The problem at this site is to cover a patch of mixed chemistry, where aromatic rings and aliphatic side chains lie among charged groups and exposed backbone. A binder has to shield the nonpolar parts from water without stranding polar groups that need partners. The target is the catalytic subunit of molybdopterin synthase from Myxococcia, possibly a single domain of it, and the binder is an 86-residue minibinder. All structures and binding effects here come from computation, not measurement.

Target sequence: MSDILKLRHFAAAKELAGCETESVPWPQPAMVRDLKTVLAARGGRWEFLARCSRYARADEFLSDADLLHADDEVLVLPPASGGAALATLTMEPIQPGAAERLVELDGTGGIATFVGAVRKHSRGQAVVQLEYSAYAPLALQEMDAICAEAMQRFGLVDARAIHRLGTLQVGEIAVAIACAAPHRQAAFEACQYVIDQLKARAPIWKRETTSDGAVWVGSTP

Starting binder sequence: NDDDDTSGPPGLTQDQFYDFLEWLIEAKVGESFEVIVVKSLEIAEKKKRGLELIAEQLLNFGLRAKVEVVRTPDGRYAVRITKLPV

In silico complex, binder last:
């Protein structure tokens, strides 16, 4: 029998795992960050969930550098909300109109949208590659919080935000926002609020490579 | 680099953000960490505001931090994080 680590999943982790408890191979002591890597390697929603969860042993919360030994039971504790109600992070291409299609239409008199696309030129040079990376758990929480703030502040019917991660080509959509309101003025104001706040708060980074070989690292659009 | 306005929110590079978060998870209550040191007070205050907004979300993870701008002996400005009890 190989050495094992026992996991106990809560909330969204239990739903995603399809079980409350499971065992993973743990043939030698390794850190919490190694467990995160093992879980993220499952792909799909595990990639985000593994990074956003807290980990605990008995009543003790763990840090990334803490060692886990065989026969430990580790609690996998995602954020209380589990999933973002209003925000999406995705590695998949964003289709035109994606955010608009998500918003509730009952009670809506106007929808304002913002789409940030990869531009063809930056600083006078052709863009060769654009990459987005994020600390996904906090980025998702921040985006969701921003959409919720906009709904309360501007009296919206609905607000949605989608941000793409990974490598993008020129013309691909990096971010899509839709704000639905009874009247158009609130929708426009809210849409501007959402993109401005996202740029100011979300831990999302972009990396542009231009035809002269220069690499520029900055905030989201 | 105190002139790097192109750093990600909250004005930290991705590496700095992960180092900050790892430090905060492992730190003891009352310990402090200077996330960044810059020449401009205006830039330091922007970074402080960004970090404060992120710190509100970190409460969902059981982490609490105070953020302040302090002047360094060499005349620059540090953005200092102090771990607080939850």

The binder meets the target with a loop near its N-terminus and two helices. In the first helix, Phe17, Tyr18 and Leu21 gather around the target's Tyr135, while the second helix faces the target's Pro137, Leu138, Gln141 and Glu142. Every swap is made in the binder, and each candidate is compared with the baseline, the best design up to that point.

The first candidate changes leucine 53 to phenylalanine in the second helix, where the leucine only grazes the target's Arg201. It comes out behind in the prediction. No reliable bound arrangement emerges, so the ring's contacts are unknown, though it may be too bulky for this edge of the interface.

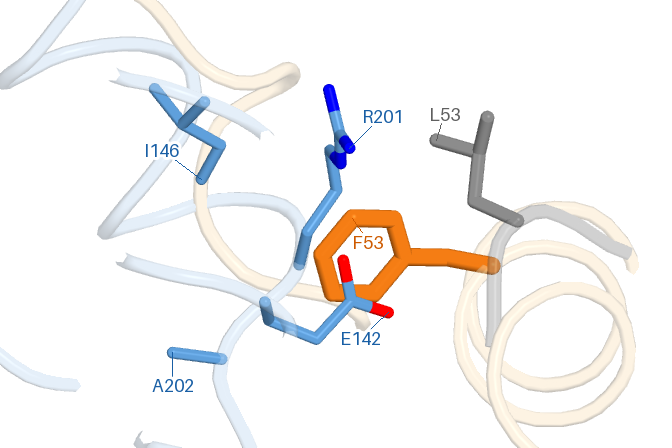
Leucine 53 to phenylalanine, overlaid on the baseline pose near the target's Glu142 and Arg201, with the old side chain gray, the new one orange and target residues blue. Only one of the repeated predictions is pictured each time, with dashes for its possible hydrogen bonds; a bond that most other predictions lack is treated as absent in the text.

In the first helix, Gln14 hydrogen-bonds to the target's Ser133 and rests against its Trp205. Changing glutamine 14 to aspartate is strongly disfavored by the calculation, and the model cannot place the binder with confidence. Aspartate is shorter and charged, so it probably covers the tryptophan poorly and is costly to remove from water.

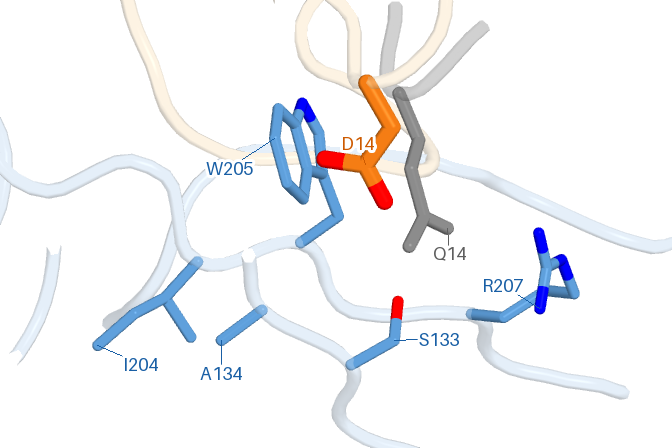
Glutamine 14 to aspartate, overlaid on the baseline pose, with the target's Ser133, Trp205 and Arg207.

The next candidate pairs glutamine 14 to threonine with isoleucine 25 to tryptophan. The glutamine touches the target's Ser133 and Trp205, while the isoleucine, farther along the same helix, has no persistent target contact. This design is less likely to bind, by the model, and its placement is uncertain. Threonine may lack the reach to cover Trp205, but either swap could be responsible.

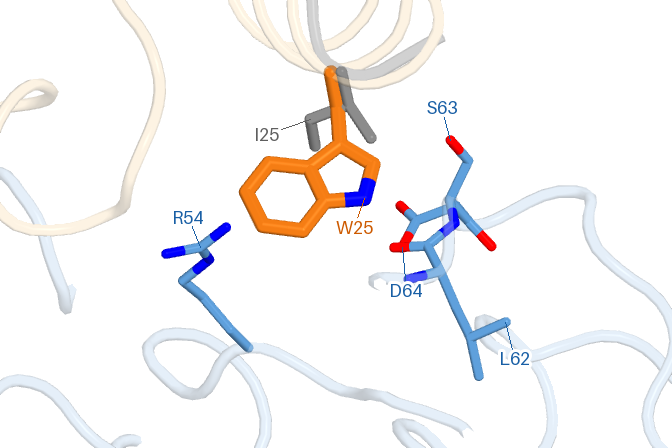
Isoleucine 25 to tryptophan, overlaid on the baseline pose, with the target's Arg54, Leu62 and Asp64.

Glycine 62 to proline alters a loop residue just past the second helix that has no regular partner on the target. The swap is predicted to be harmful, and no dependable pose results. Glycines at helix ends often take backbone angles that proline cannot, so the cost may lie in the binder's own fold.

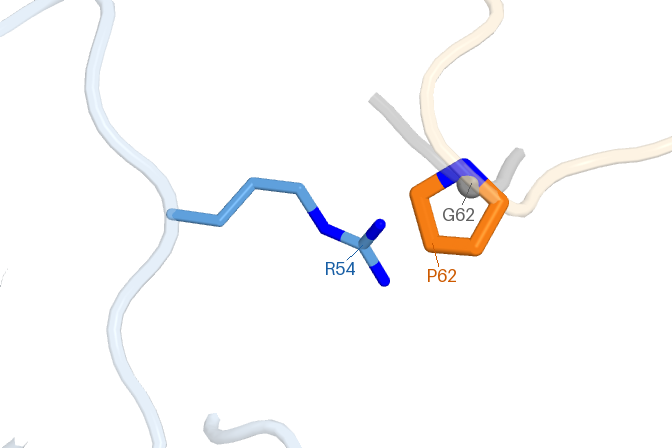
Glycine 62 to proline, overlaid on the baseline pose, with the target's Arg54.

In the N-terminal loop, Gly8 brushes the target's Trp205, Gly218 and Ser219. With glycine 8 to phenylalanine, the candidate falls behind in the prediction and has no well-defined binding mode. A loop running this close to the target may need glycine's flexibility or lack room for a ring.

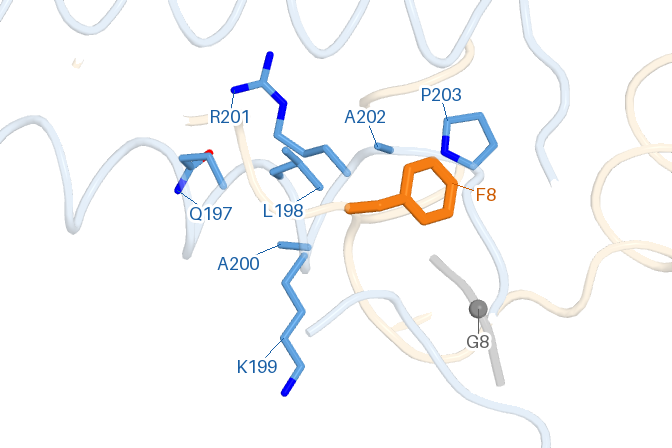
Glycine 8 to phenylalanine, overlaid on the baseline pose, with the target's Lys199, Ala200 and Arg201.

Its neighbor Pro9 lightly touches the target from Ala200 through Pro203, along with Trp205 and Ser219. The calculation disfavors proline 9 to aspartate and leaves the complex unresolved. The swap plausibly loosens the loop and brings a charge against a largely nonpolar surface.

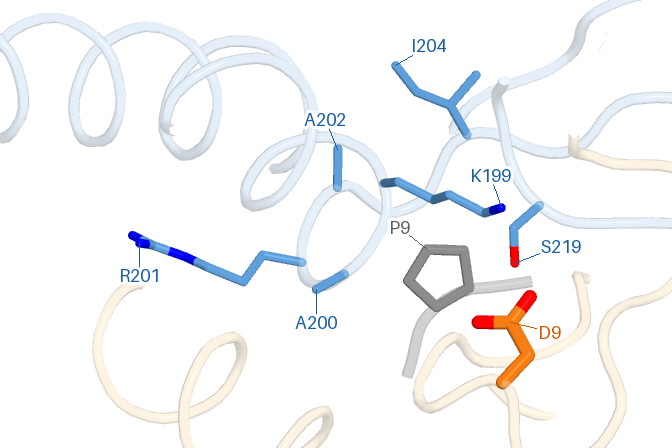
Proline 9 to aspartate, overlaid on the baseline pose, with the target's Ala200, Ala202 and Ser219.

Phenylalanine 61 to isoleucine replaces a ring in the second helix that lies against the target's Pro137. By the model, binding becomes less likely, and the new contacts cannot be read reliably. Aromatic faces stack well on proline, and a smaller, branched side chain probably cannot reproduce that fit.

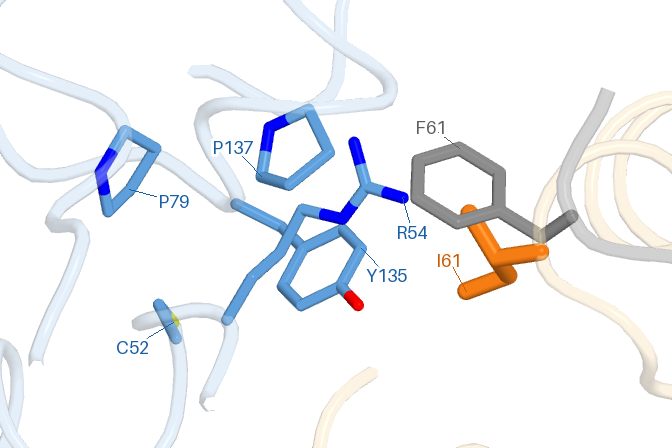
Phenylalanine 61 to isoleucine, with the target's Tyr135 and Pro137.

Another candidate combines glutamine 57 to lysine with glycine 62 to lysine. Gln57 sits against the target's Leu138 and Glu142, whereas Gly62 holds no lasting contact. The pair comes out behind in the prediction, without a trustworthy pose. Any attraction between Lys57 and the target's Glu142 is apparently not enough, although the loss of the glycine could equally be at fault.

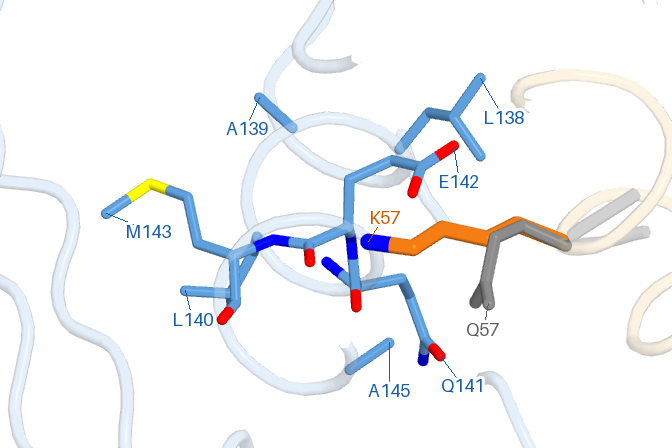
Glutamine 57 to lysine, overlaid on the baseline pose, with the target's Leu138, Gln141 and Glu142.

Isoleucine 25 to valine trims one carbon from a side chain that does not steadily touch the target. This is predicted to be harmful, and the binder's position becomes uncertain. The contacts offer no explanation.

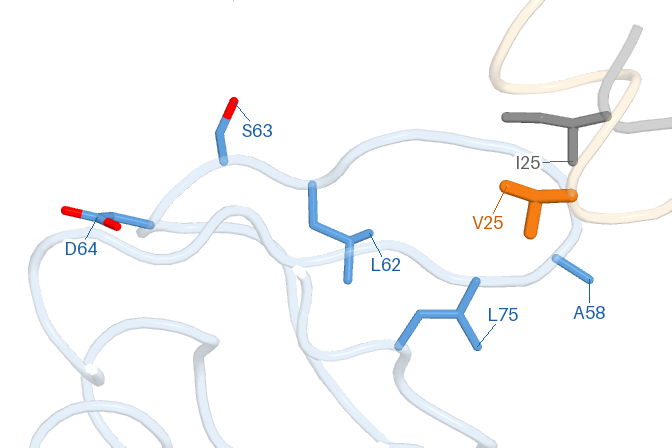
Isoleucine 25 to valine, with the target's Leu62, Ser63 and Asp64.

Glutamine 57 to leucine puts a hydrocarbon where the glutamine meets the target's Leu138 and Glu142. The candidate is disfavored by the calculation, which finds no convincing bound arrangement. Together with the lysine variant, this suggests that a neutral amide suits a spot bordered by both nonpolar and charged groups.

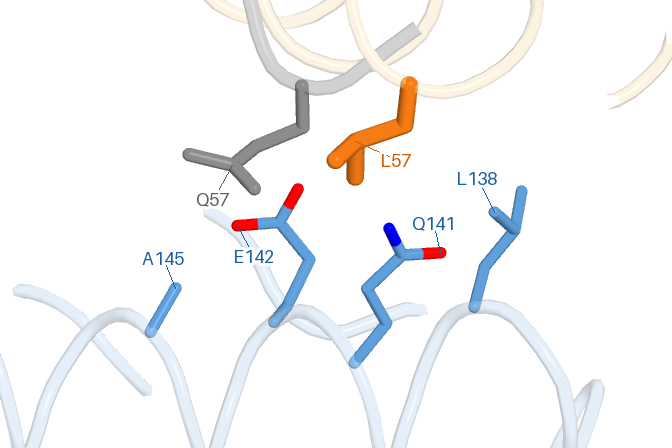
Glutamine 57 to leucine, with the target's Leu138, Gln141 and Glu142.

Proline 10 to methionine is tried together with glutamine 14 to methionine. The proline, in the loop, has no consistent target contact, and the glutamine touches the target's Ser133 and Trp205. This candidate comes out far ahead in the prediction and becomes the baseline, with both swaps carried forward.

The pose shifts. Met10 now lies against the target's Arg201 and Pro203, while Met14 keeps the contact with Trp205 and gives up the hydrogen bond to Ser133. Long, flexible, nonpolar side chains probably cover these surfaces well, which would also fit the results with the shorter aspartate and threonine at position 14. Neither methionine is tested alone, so the credit cannot be divided.

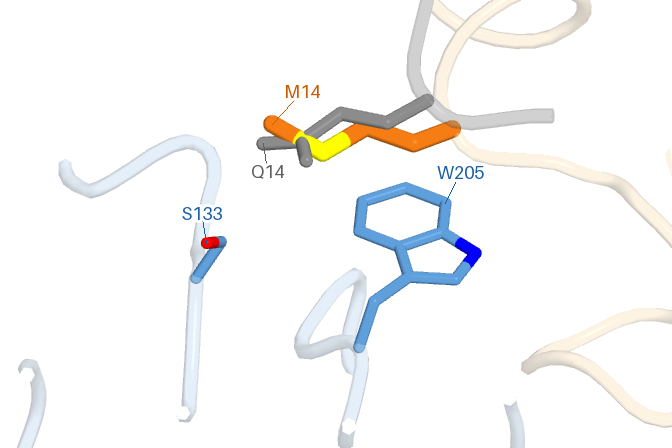
Glutamine 14 to methionine, with the old binder overlaid on the new pose beside the target's Ser133 and Trp205.

Isoleucine 25 to lysine returns to the first-helix position that lacks a stable target contact. The resulting design is more likely to bind, by the model, and takes over as the baseline. The lysine has no regular partner either, so contacts do not account for the gain. It may suit an exposed helical position better than isoleucine, valine or tryptophan, though the latter two were tried on an earlier baseline.

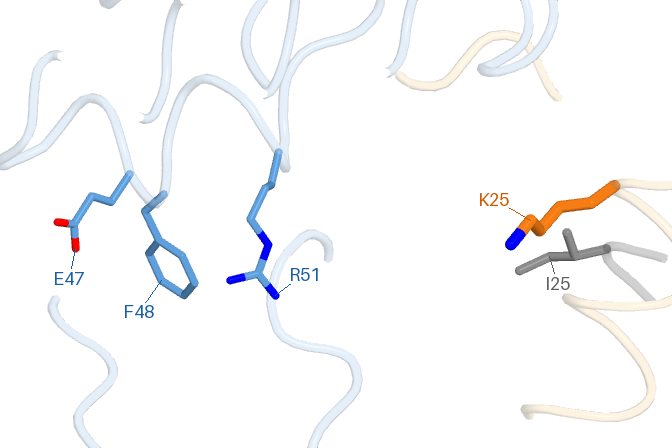
Isoleucine 25 to lysine, with the target's Glu47, Phe48 and Arg51.

Glutamate 22 to phenylalanine changes another first-helix residue that stays clear of the target. The swap is predicted to be harmless but no real help, and the baseline stands. The ring also finds no steady contact, which probably explains why so different a side chain matters so little.

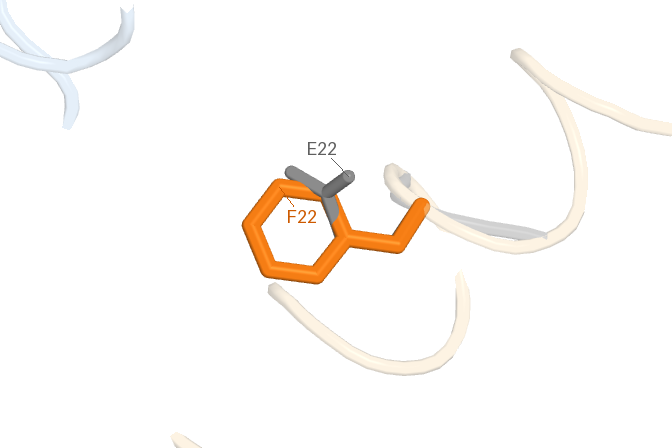
Glutamate 22 to phenylalanine, with the old binder overlaid on the new pose and no target residue close enough to draw.

Methionine 10 to glutamine is combined with asparagine 60 to arginine. Met10 touches the target's Arg201 and Pro203 and makes a backbone-to-backbone hydrogen bond with its Ala200. Asn60, in the second helix, hydrogen-bonds to the target's Gln141. The calculation disfavors the combination, and neither swap is kept.

Gln10 retains the Ala200 bond and the Arg201 contact but loses Pro203. Arg60 leans on the target's Phe10 and Gln141 without the hydrogen bond. Elsewhere, the binder's Pro9 gains contact with the target's Ala202, while hydrogen bonds disappear between the binder's Ser7 and the backbone of the target's Val217, and between the binder's Gln57 backbone and the target's Gln141. Reduced nonpolar cover and weaker pairing with Gln141 are both plausible causes.

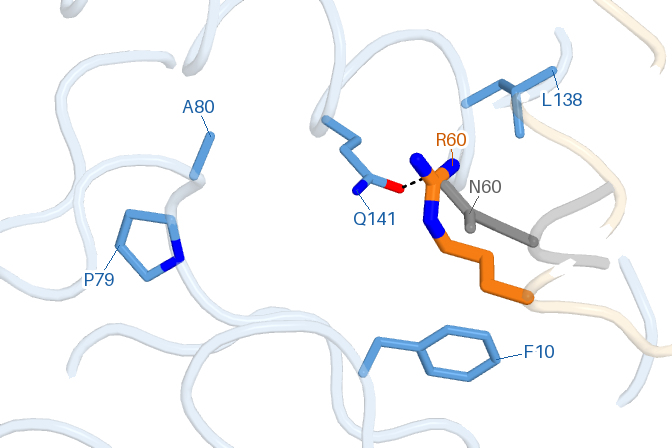
Asparagine 60 to arginine, with the target's Phe10, Leu138 and Gln141.

Isoleucine 54 to threonine makes a second-helix residue smaller and more polar where it only skims the target's Leu138. The swap is predicted to be helpful and joins the baseline. Thr54 has no persistent target contact, the binder's Pro9 settles against the target's Ala202, and the Ser7 bond to the target's Val217 is lost. Both loop changes also occur in the preceding, disfavored candidate, so they do not by themselves explain the gain.

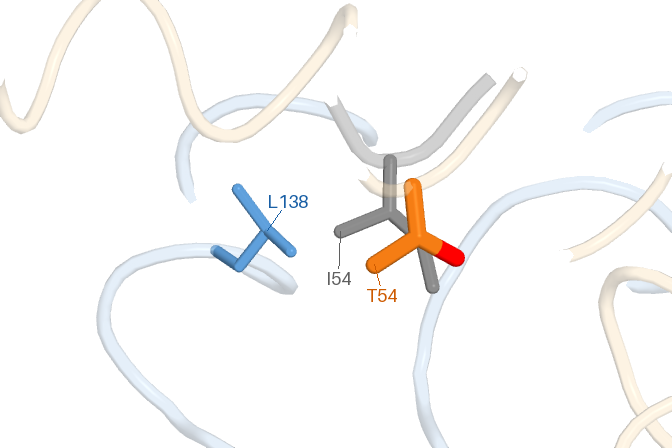
Isoleucine 54 to threonine, with the target's Leu138.

This design is the best overall, carrying Met10, Met14, Lys25 and Thr54. It comes out far ahead of the start in the prediction, and its interface is modelled with confidence.

Final binder sequence: NDDDDTSGPMGLTMDQFYDFLEWLKEAKVGESFEVIVVKSLEIAEKKKRGLELTAEQLLNFGLRAKVEVVRTPDGRYAVRITKLPV

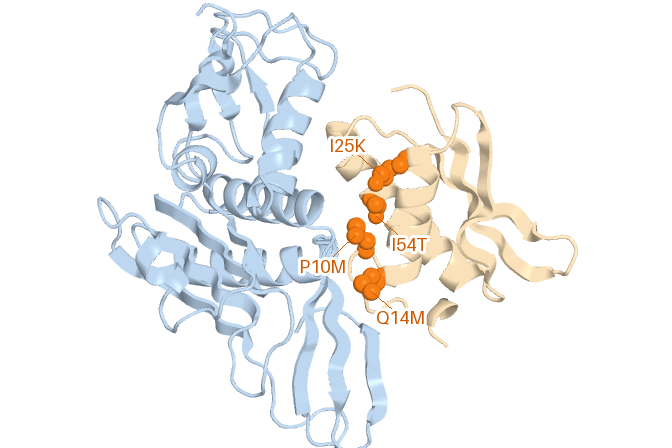
The whole final complex, with the target pale blue, the binder pale orange and the side chains that differ from the start as orange spheres.

Against this target, the predictions favor nonpolar cover for its Pro203 and Trp205, supplied by the binder's Pro9, Phe17 and methionines at 10 and 14. The binder's Phe17, Tyr18 and Leu21 surround the target's Tyr135, though these three are never varied. In the second helix, the model prefers an aromatic residue at 61, against the target's Pro137 and Leu138, and retains neutral amides at 57 and 60, which hydrogen-bond with its Gln141. The loop adds bonds from its own backbone to the target's Ala200, Trp205 and Ser219.

Away from direct contact, the calculation favors polar residues at binder positions 25 and 54, for reasons that remain unclear. It argues against aspartate at 9 or 14, phenylalanine at 8 or 53, leucine at 57, isoleucine at 61 and proline at 62.